User: A tryptophan in a loop, followed by an aspartate and an arginine, marks this site on the DUF3846 domain-containing protein from Microbacterium sorbitolivorans. The binder is a nanobody, and both chains are numbered sequentially.

Target: MIRGIVIPTAMEVPPRRFDASQPDAVRQAVGGLMEAIDLPKLGITMYVNESGFVERLPLNRRATWLLWQQVPSAWDRTYLVGDVALVGLTDDEGEDTSLPLVFEELVLGTHLLRVESRYEDNLSWWWNDETYDNYWEALRQAITKQALSPERCETRVAAAPTEATSPN

Starting nanobody: EVQLVESGGGLVQPGGSLRLSCTTSTSLSSFTTLGWYRQAPGKQRELVASIPPILDILYADSMKGRFTISRDNARNTVFLEMNNLTTEDTAVYYCNARRLLSGFGSEDYWGQGTQVTVSS

The predicted pose of the binder on its target:
């Protein structure tokens, strides 16, 4: 069993788990032949329909937000279309692996989340007291922060503590 | 050929208001992102406001609460309402629109710019 998730294009449809080890599972999830995009800082591979623009598939906002967070040069230059399948990075033999458990829990779990940021020359992560109960809203805020920062800014979505923190 | 034509610039006193317009030769729905940028003498062009297709409207920090970007799809027009202007807002203001190319990538279209001058 290779644990993956599918991100549908319709925002009201939540991501769903799928087993990427089943025959043609990824191809069926994306609706055709696929192209791989690695996001190594998250430890994941995104599969997209390689013919999605020709087939006029709808924009996938959530997958595009992931791309923009992880590949800043794609910001407002590259948009993903169609349903997108996420799995772990391929191993040394070229086989798919399961999603990292931390990523899976952030996306599908019930934790409060926060956006953490750091600038190129600083090793420390910063956050304010805003929290989110939805991974995609936190991600949207993260990429907005990256887009507006005058300096290179790296963001991540992380679990927020459930007890009262940061009195400010 | 895509054309963007700005209007509404001019001379205004500090504290004043101005509304810029940008009319496009094609439907606004043919673009992914619409926006306003500005360039003051001796400075780099900087973002003022943007309407991206899959995010909230973006404003540069110094423009929040003073400037408003909006669109009128029926008239193929993008607006920038500017309030509480200061001399630091003096610049040439440019309309920008982006359109996806086939496959990956995008193409930017720019207007010729409209001068805004804030002086007493």

Advisor: All structures and outcomes here are computed, so experiments might tell a different story. Each candidate is compared with its parent, the best design so far.

User: What does S102T do? This CDR3 serine has no stable contact with the target.

Advisor: It is predicted to be neutral, and the parent stays. Threonine finds no lasting partner either, so its extra methyl group probably has little to act on.

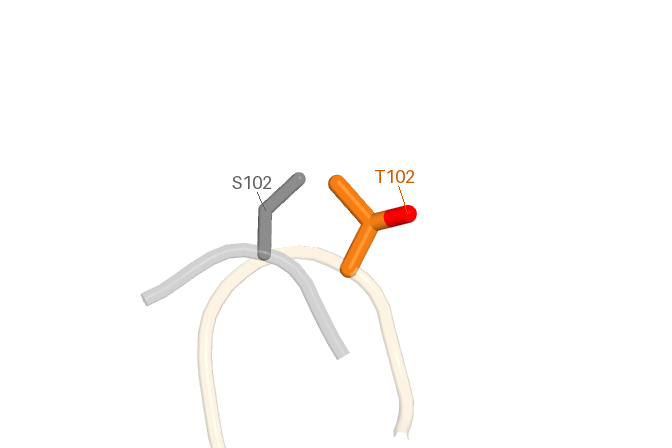
S102T, with no target residue near enough to draw; close-ups show old side chains in gray, new ones in orange and target residues in blue. Each close-up shows one of several predicted models, with close polar atoms joined by dashes; only those that persist from model to model count as bonds in the text.

User: And P53S in CDR2, where the proline rests against target Y79?

Advisor: This candidate is a better predicted binder and becomes the parent. Serine only grazes target R61 and Y79, while binder T32 now lies against Y79. Removing the rigid ring may let the loops settle more comfortably.

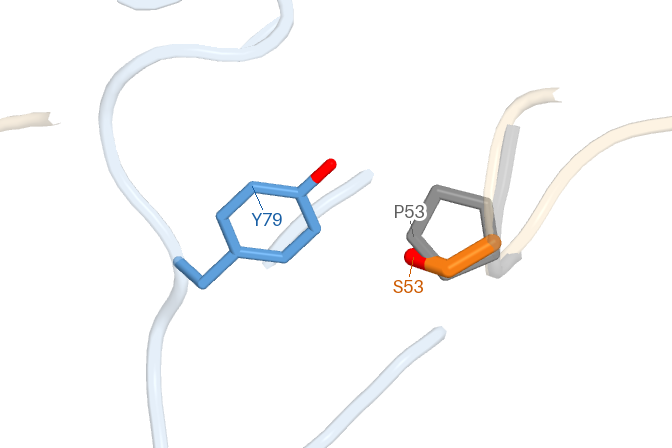
P53S beside target Y79.

User: What about G105K with S106T? Both CDR3 residues form backbone hydrogen bonds with target R77, and S106 adds another hydrogen bond and packing there.

Advisor: Predicted affinity is higher, so both edits carry forward. K105 loses its bond and merely brushes target R77 and T78. T106 keeps the backbone pairing with R77, bonds to the D76 backbone and presses against R77 and Y79. Binder L58 and F104 lose touch with target L148 and E35, respectively. Threonine's wider contacts may help, but neither edit is isolated.

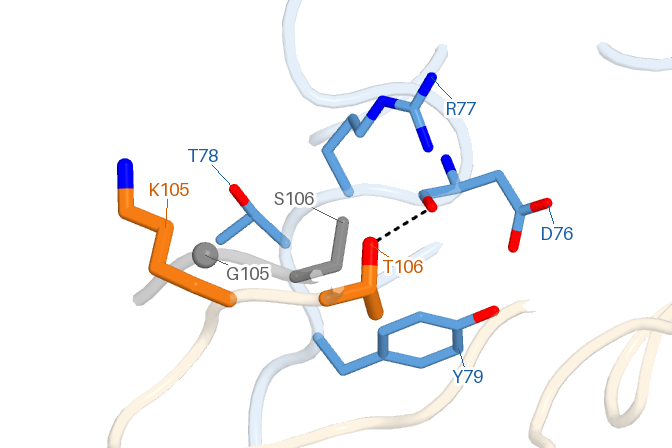
G105K and S106T with target D76, R77, T78 and Y79.

User: In this parent, S102 leans on target F53. How does S102T fare here?

Advisor: It scores about level with the parent, which is retained. Threonine also meets F53, and binder F104 picks up target F53 and V81, without a net predicted gain.

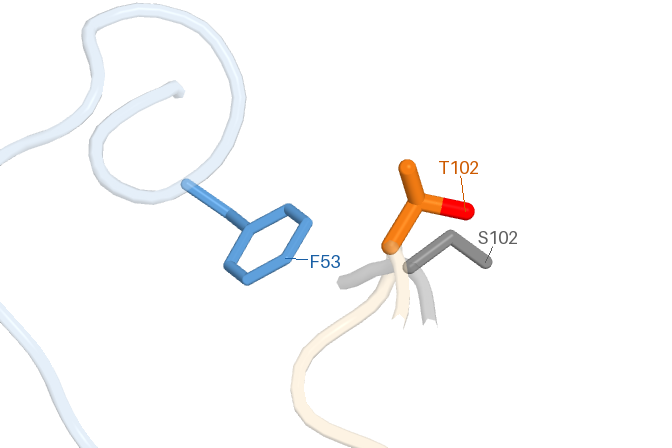
S102T beside target F53.

User: What happens with I54Q? This CDR2 isoleucine nestles among target R61, T64, W65, W68 and Y79, and has a backbone hydrogen bond involving W65.

Advisor: Predicted affinity is far lower, and I54 stays. Glutamine hydrogen-bonds to R61 and touches R61 and W68, but the other contacts disappear. A polar amide is probably a poor substitute for branched hydrocarbon in this aromatic pocket.

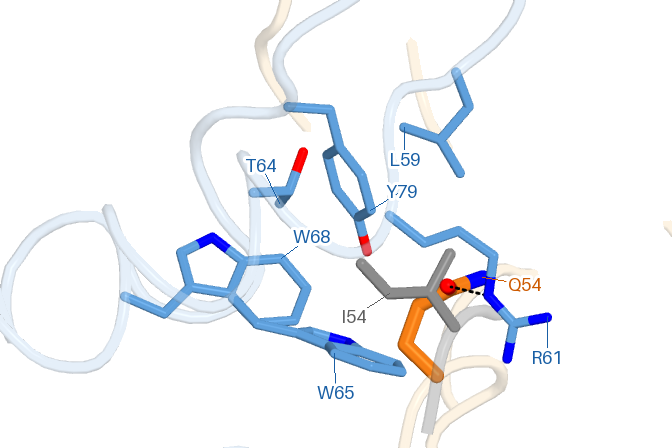
I54Q among target L59, R61, T64, W65, W68 and Y79.

User: And the reversal S53P, given that serine hardly reaches target R61 and Y79?

Advisor: It scores below the parent, so serine remains. Proline regains Y79, and binder L58 and F104 recover target L148 and E35, but binder T106 loses its bond to the target D76 backbone. Proline's backbone constraint plausibly costs more than its packing returns.

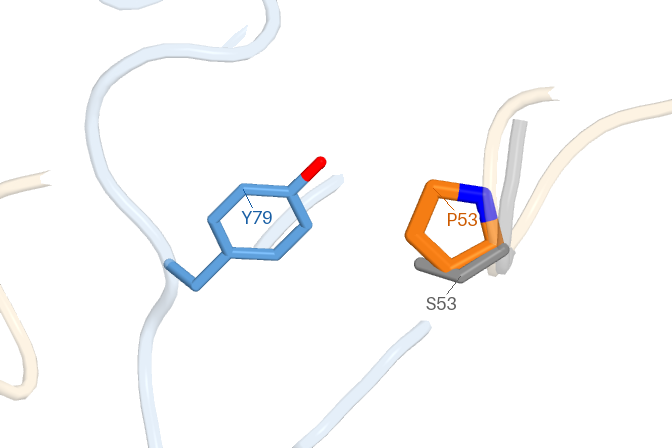
S53P next to target Y79.

User: What of T106I? The threonine hydrogen-bonds to the backbones of target D76 and R77 and sits against R77 and Y79.

Advisor: The edit is predicted to be deleterious and is dropped. Isoleucine retains only the packing with R77. It has no hydroxyl and more bulk, either of which could upset the close pairing of the loops.

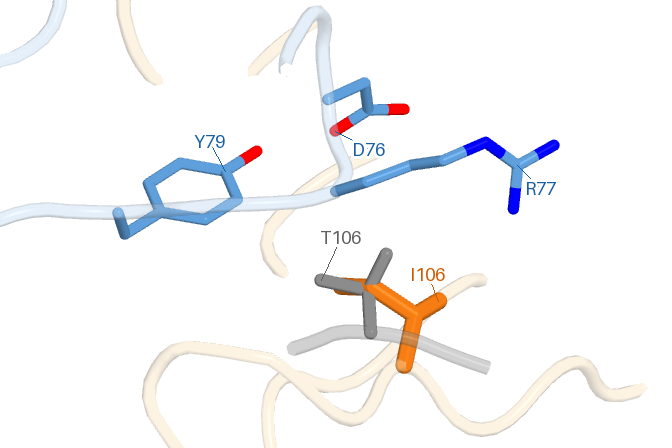
T106I with target D76, R77 and Y79.

User: How about S53A with D56Y? In CDR2, S53 skims target R61 and Y79, and D56 forms a salt bridge with target R140.

Advisor: The pair makes a poorer predicted binder, leaving the parent in place. Alanine just reaches R61, while tyrosine hydrogen-bonds to target E137 and lies along R140 and Q141. Losing the charge pair is a likely cost, though this candidate cannot separate the edits.

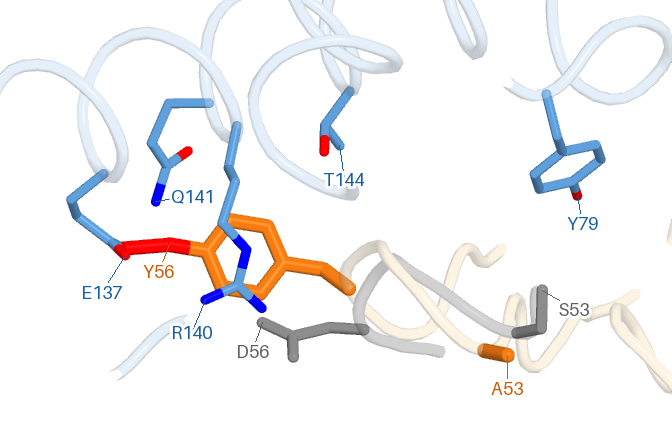
S53A and D56Y with target Y79, E137, R140, Q141 and T144.

User: And L55Y with L58W, also in CDR2? L55 contacts target W65, W68, W75 and R140, and L58 contacts W75 and T144.

Advisor: This candidate scores far below the parent and is set aside. Its placement on the target is too uncertain to describe new contacts. Two larger rings may overcrowd the space around W75, but either could be responsible.

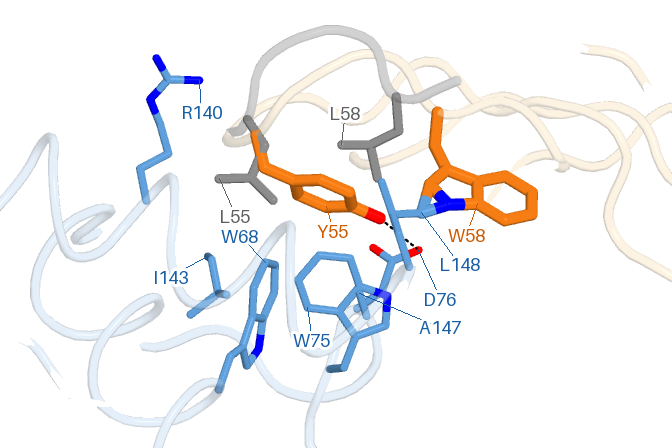
L55Y and L58W with target W68, W75, D76, R140, I143, A147 and L148.

User: What does G103M do? This CDR3 glycine makes only glancing contact with target F53.

Advisor: It is predicted to be beneficial and joins the parent. Methionine reaches target V48 and L80, and its backbone pairs with that of Y79. Binder F104 gains target E35 and I37, and binder L58 gains L148, although T106 loses its bond to the target D76 backbone. The flexible, nonpolar side chain seems to fill space that glycine leaves empty.

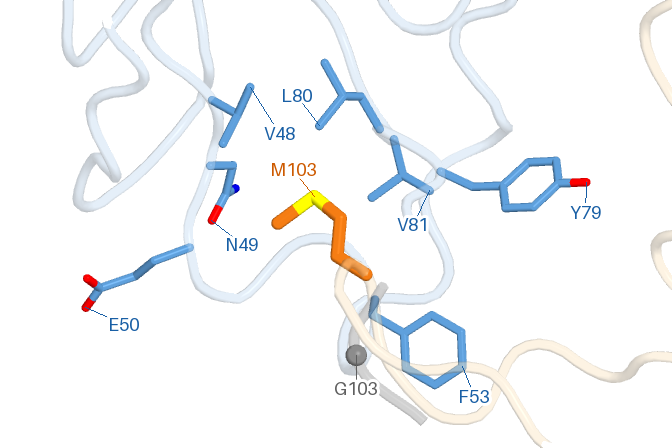
G103M among target V48, N49, E50, F53, Y79, L80 and V81.

User: What about T33I in CDR1, where threonine both touches and hydrogen-bonds to target D76?

Advisor: Predicted affinity is lower, so T33 is kept. Isoleucine still touches D76 but cannot bond to it. Binder T32 takes up a bond there, while M103 and F104 lose target V48 and I37. A hydroxyl at 33 appears to suit the carboxylate better.

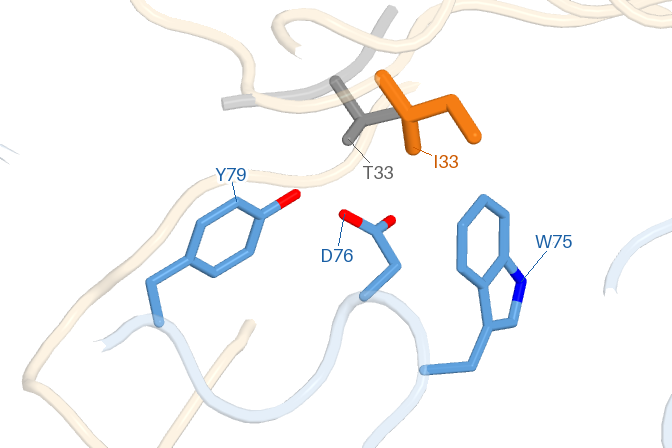
T33I near target W75, D76 and Y79.

User: And L58K with F104Y? L58 lies against target W75 and L148, and F104 against target E35, I37 and T78.

Advisor: Together they are predicted to be deleterious, and neither is kept. Lysine has no lasting contact, and tyrosine gains a hydrogen bond to E35 but leaves I37. Binder P52 and I54 make new contacts, yet D56 loses its salt bridge to target R140. Both edits add polarity beside nonpolar surfaces, so either may contribute.

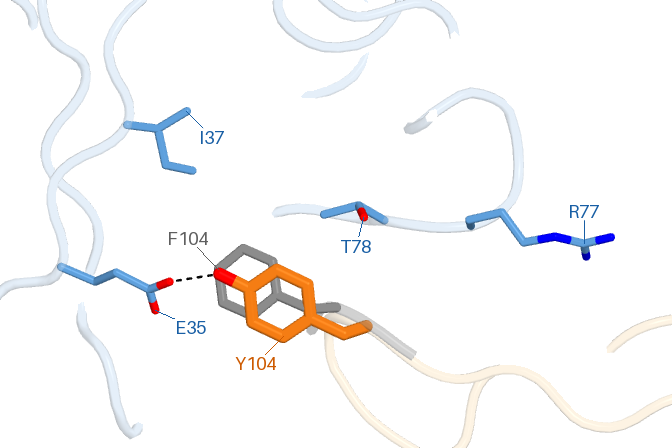
F104Y with target E35, I37, R77 and T78.

User: How does S102P fare, with the serine now only brushing target F53?

Advisor: It is a poorer predicted binder, so S102 stays. Proline makes no stable contact, and losses elsewhere include binder M103 leaving target V48. Since threonine is tolerated in earlier parents, proline's restricted backbone is a plausible cause.

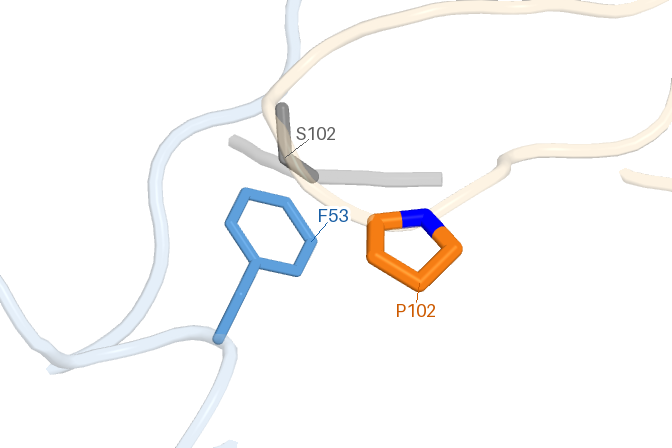
S102P near target F53.

User: What about M103L? Methionine sits against target V48 and L80 and pairs its backbone with Y79.

Advisor: The candidate scores below the parent, and methionine remains. Leucine preserves the backbone bond but meets target F53 and V81 instead, and binder F104 loses target I37. Shorter and branched, it probably cannot reach the same recess.

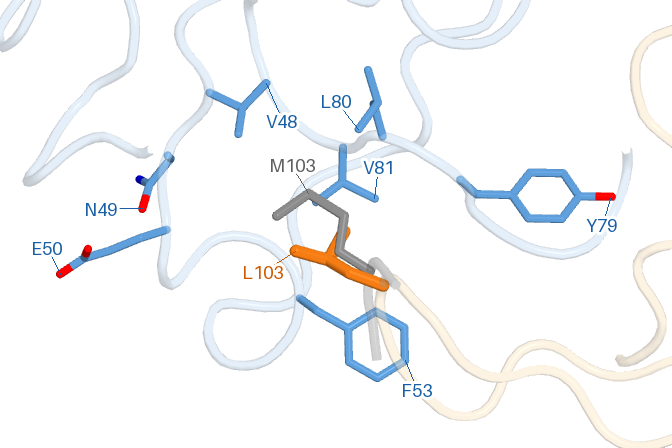
M103L among target V48, N49, E50, F53, Y79, L80 and V81.

User: And S53A alone, at the serine that grazes target R61 and Y79?

Advisor: Predicted affinity is essentially unchanged, as is the parent. Alanine lightly touches R61, so the hydroxyl seems dispensable. That points toward D56Y as the liability in the earlier pair, although the parent differs.

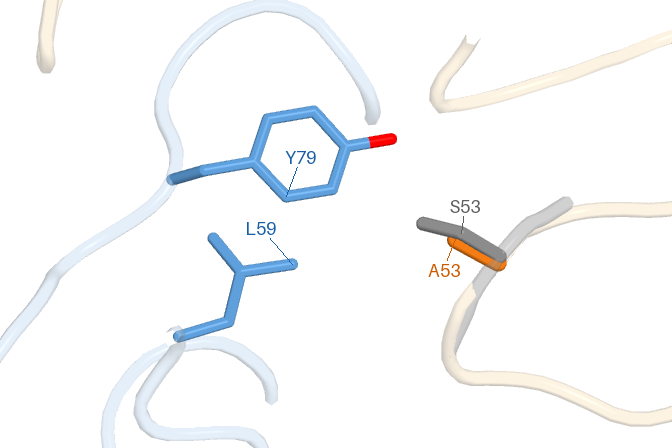
S53A with target L59 and Y79.

User: What happens with L58Y and R98N? L58 touches target W75 and L148. R98, in CDR3, rests on target D76 in a salt bridge, close to the like-charged R77.

Advisor: Predicted affinity is lower, and both edits are dropped. Tyrosine meets target A147 and L148 but leaves W75. Asparagine offers D76 only a hydrogen bond, and binder T33 stops packing there. Losing the tryptophan contact or the charge pair could explain it.

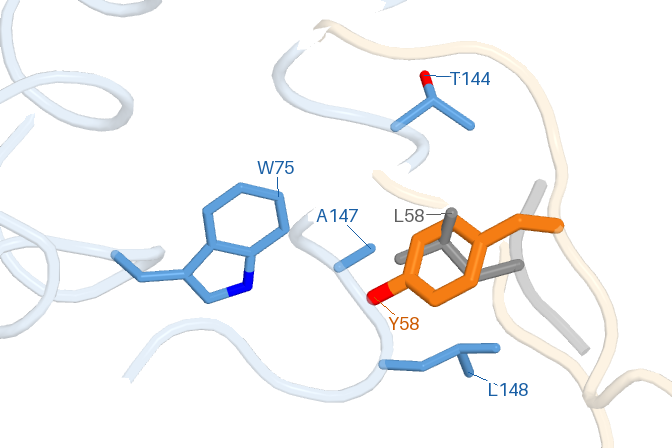
L58Y with target W75, T144, A147 and L148.

User: And L55I with D108E? L55 contacts target W75, R140 and I143, while D108 in CDR3 forms a salt bridge with target R77.

Advisor: This candidate scores below the parent, which stands. Isoleucine keeps W75 and I143 and trades R140 for W65. Glutamate keeps the charge but has no stable partner, perhaps because it is too long. The broken bridge is a likely cost, though the edits are not separated.

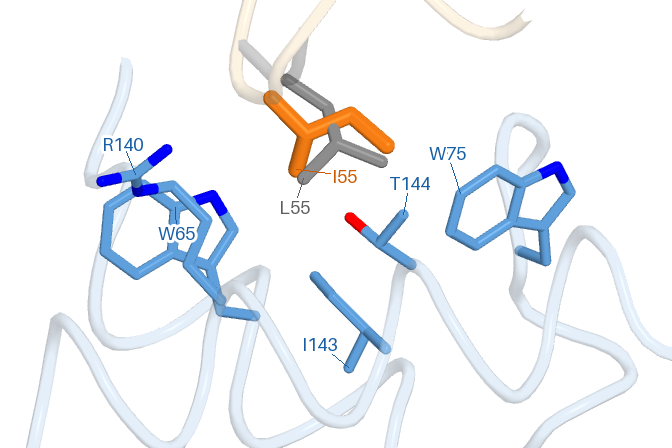
L55I with target W65, W75, R140, I143 and T144.

User: What does S53D do to that serine's faint contact with target R61 and Y79?

Advisor: It is predicted to be neutral, so serine stays. Aspartate only skims target L59 and R61, forming no salt bridge. With serine, alanine and aspartate alike, the earlier gain probably comes from removing proline.

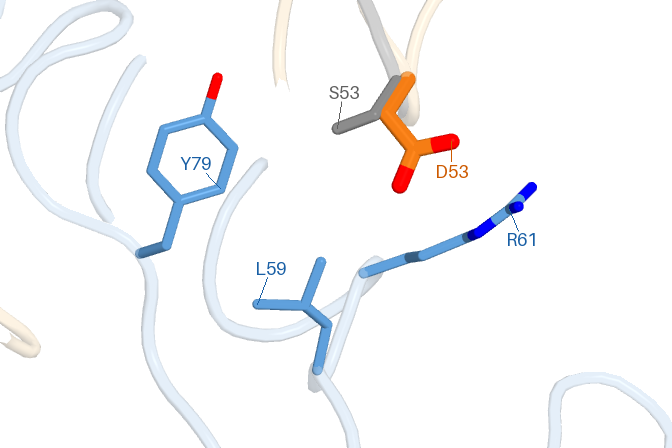
S53D with target L59, R61 and Y79.

User: Which design is best overall?

Advisor: The one carrying P53S, G103M, G105K and S106T. It is a far better predicted binder than the start, with a confidently modelled interface.

Final nanobody: EVQLVESGGGLVQPGGSLRLSCTTSTSLSSFTTLGWYRQAPGKQRELVASIPSILDILYADSMKGRFTISRDNARNTVFLEMNNLTTEDTAVYYCNARRLLSMFKTEDYWGQGTQVTVSS

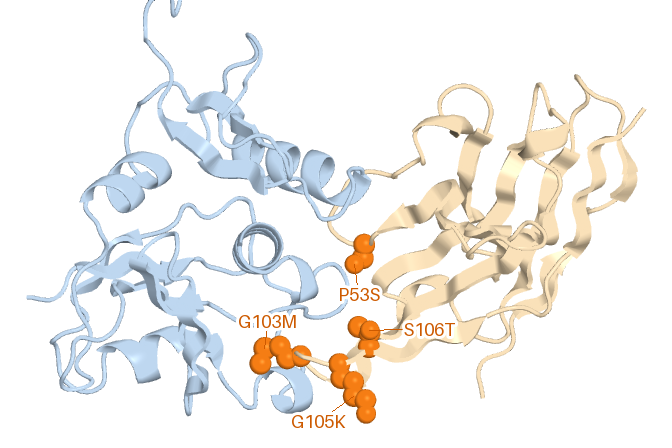
The whole final complex, with the target pale blue, the binder pale orange and side chains that differ from the start as orange spheres.

User: What does this target want from a binder?

Advisor: The predictions favor nonpolar side chains of the right shape: binder I54 in the pocket lined by target W65, W68 and Y79, and M103 reaching target V48 and L80 while pairing with the Y79 backbone. They also favor hydroxyls on binder T33 and T106, beside target D76 and R77.

With less certainty, since the edits come in pairs, they favor keeping binder L55 and L58 against target W75, F104 against target I37, and the salt bridges from binder D56, R98 and D108 to target R140, D76 and R77, respectively.

Binder positions 53 and 102 tolerate the small side chains tried, but the predictions disfavor proline at either. They also argue against glutamine at 54, leucine at 103, isoleucine at 33 or 106, and large aromatic rings at 55 and 58 together.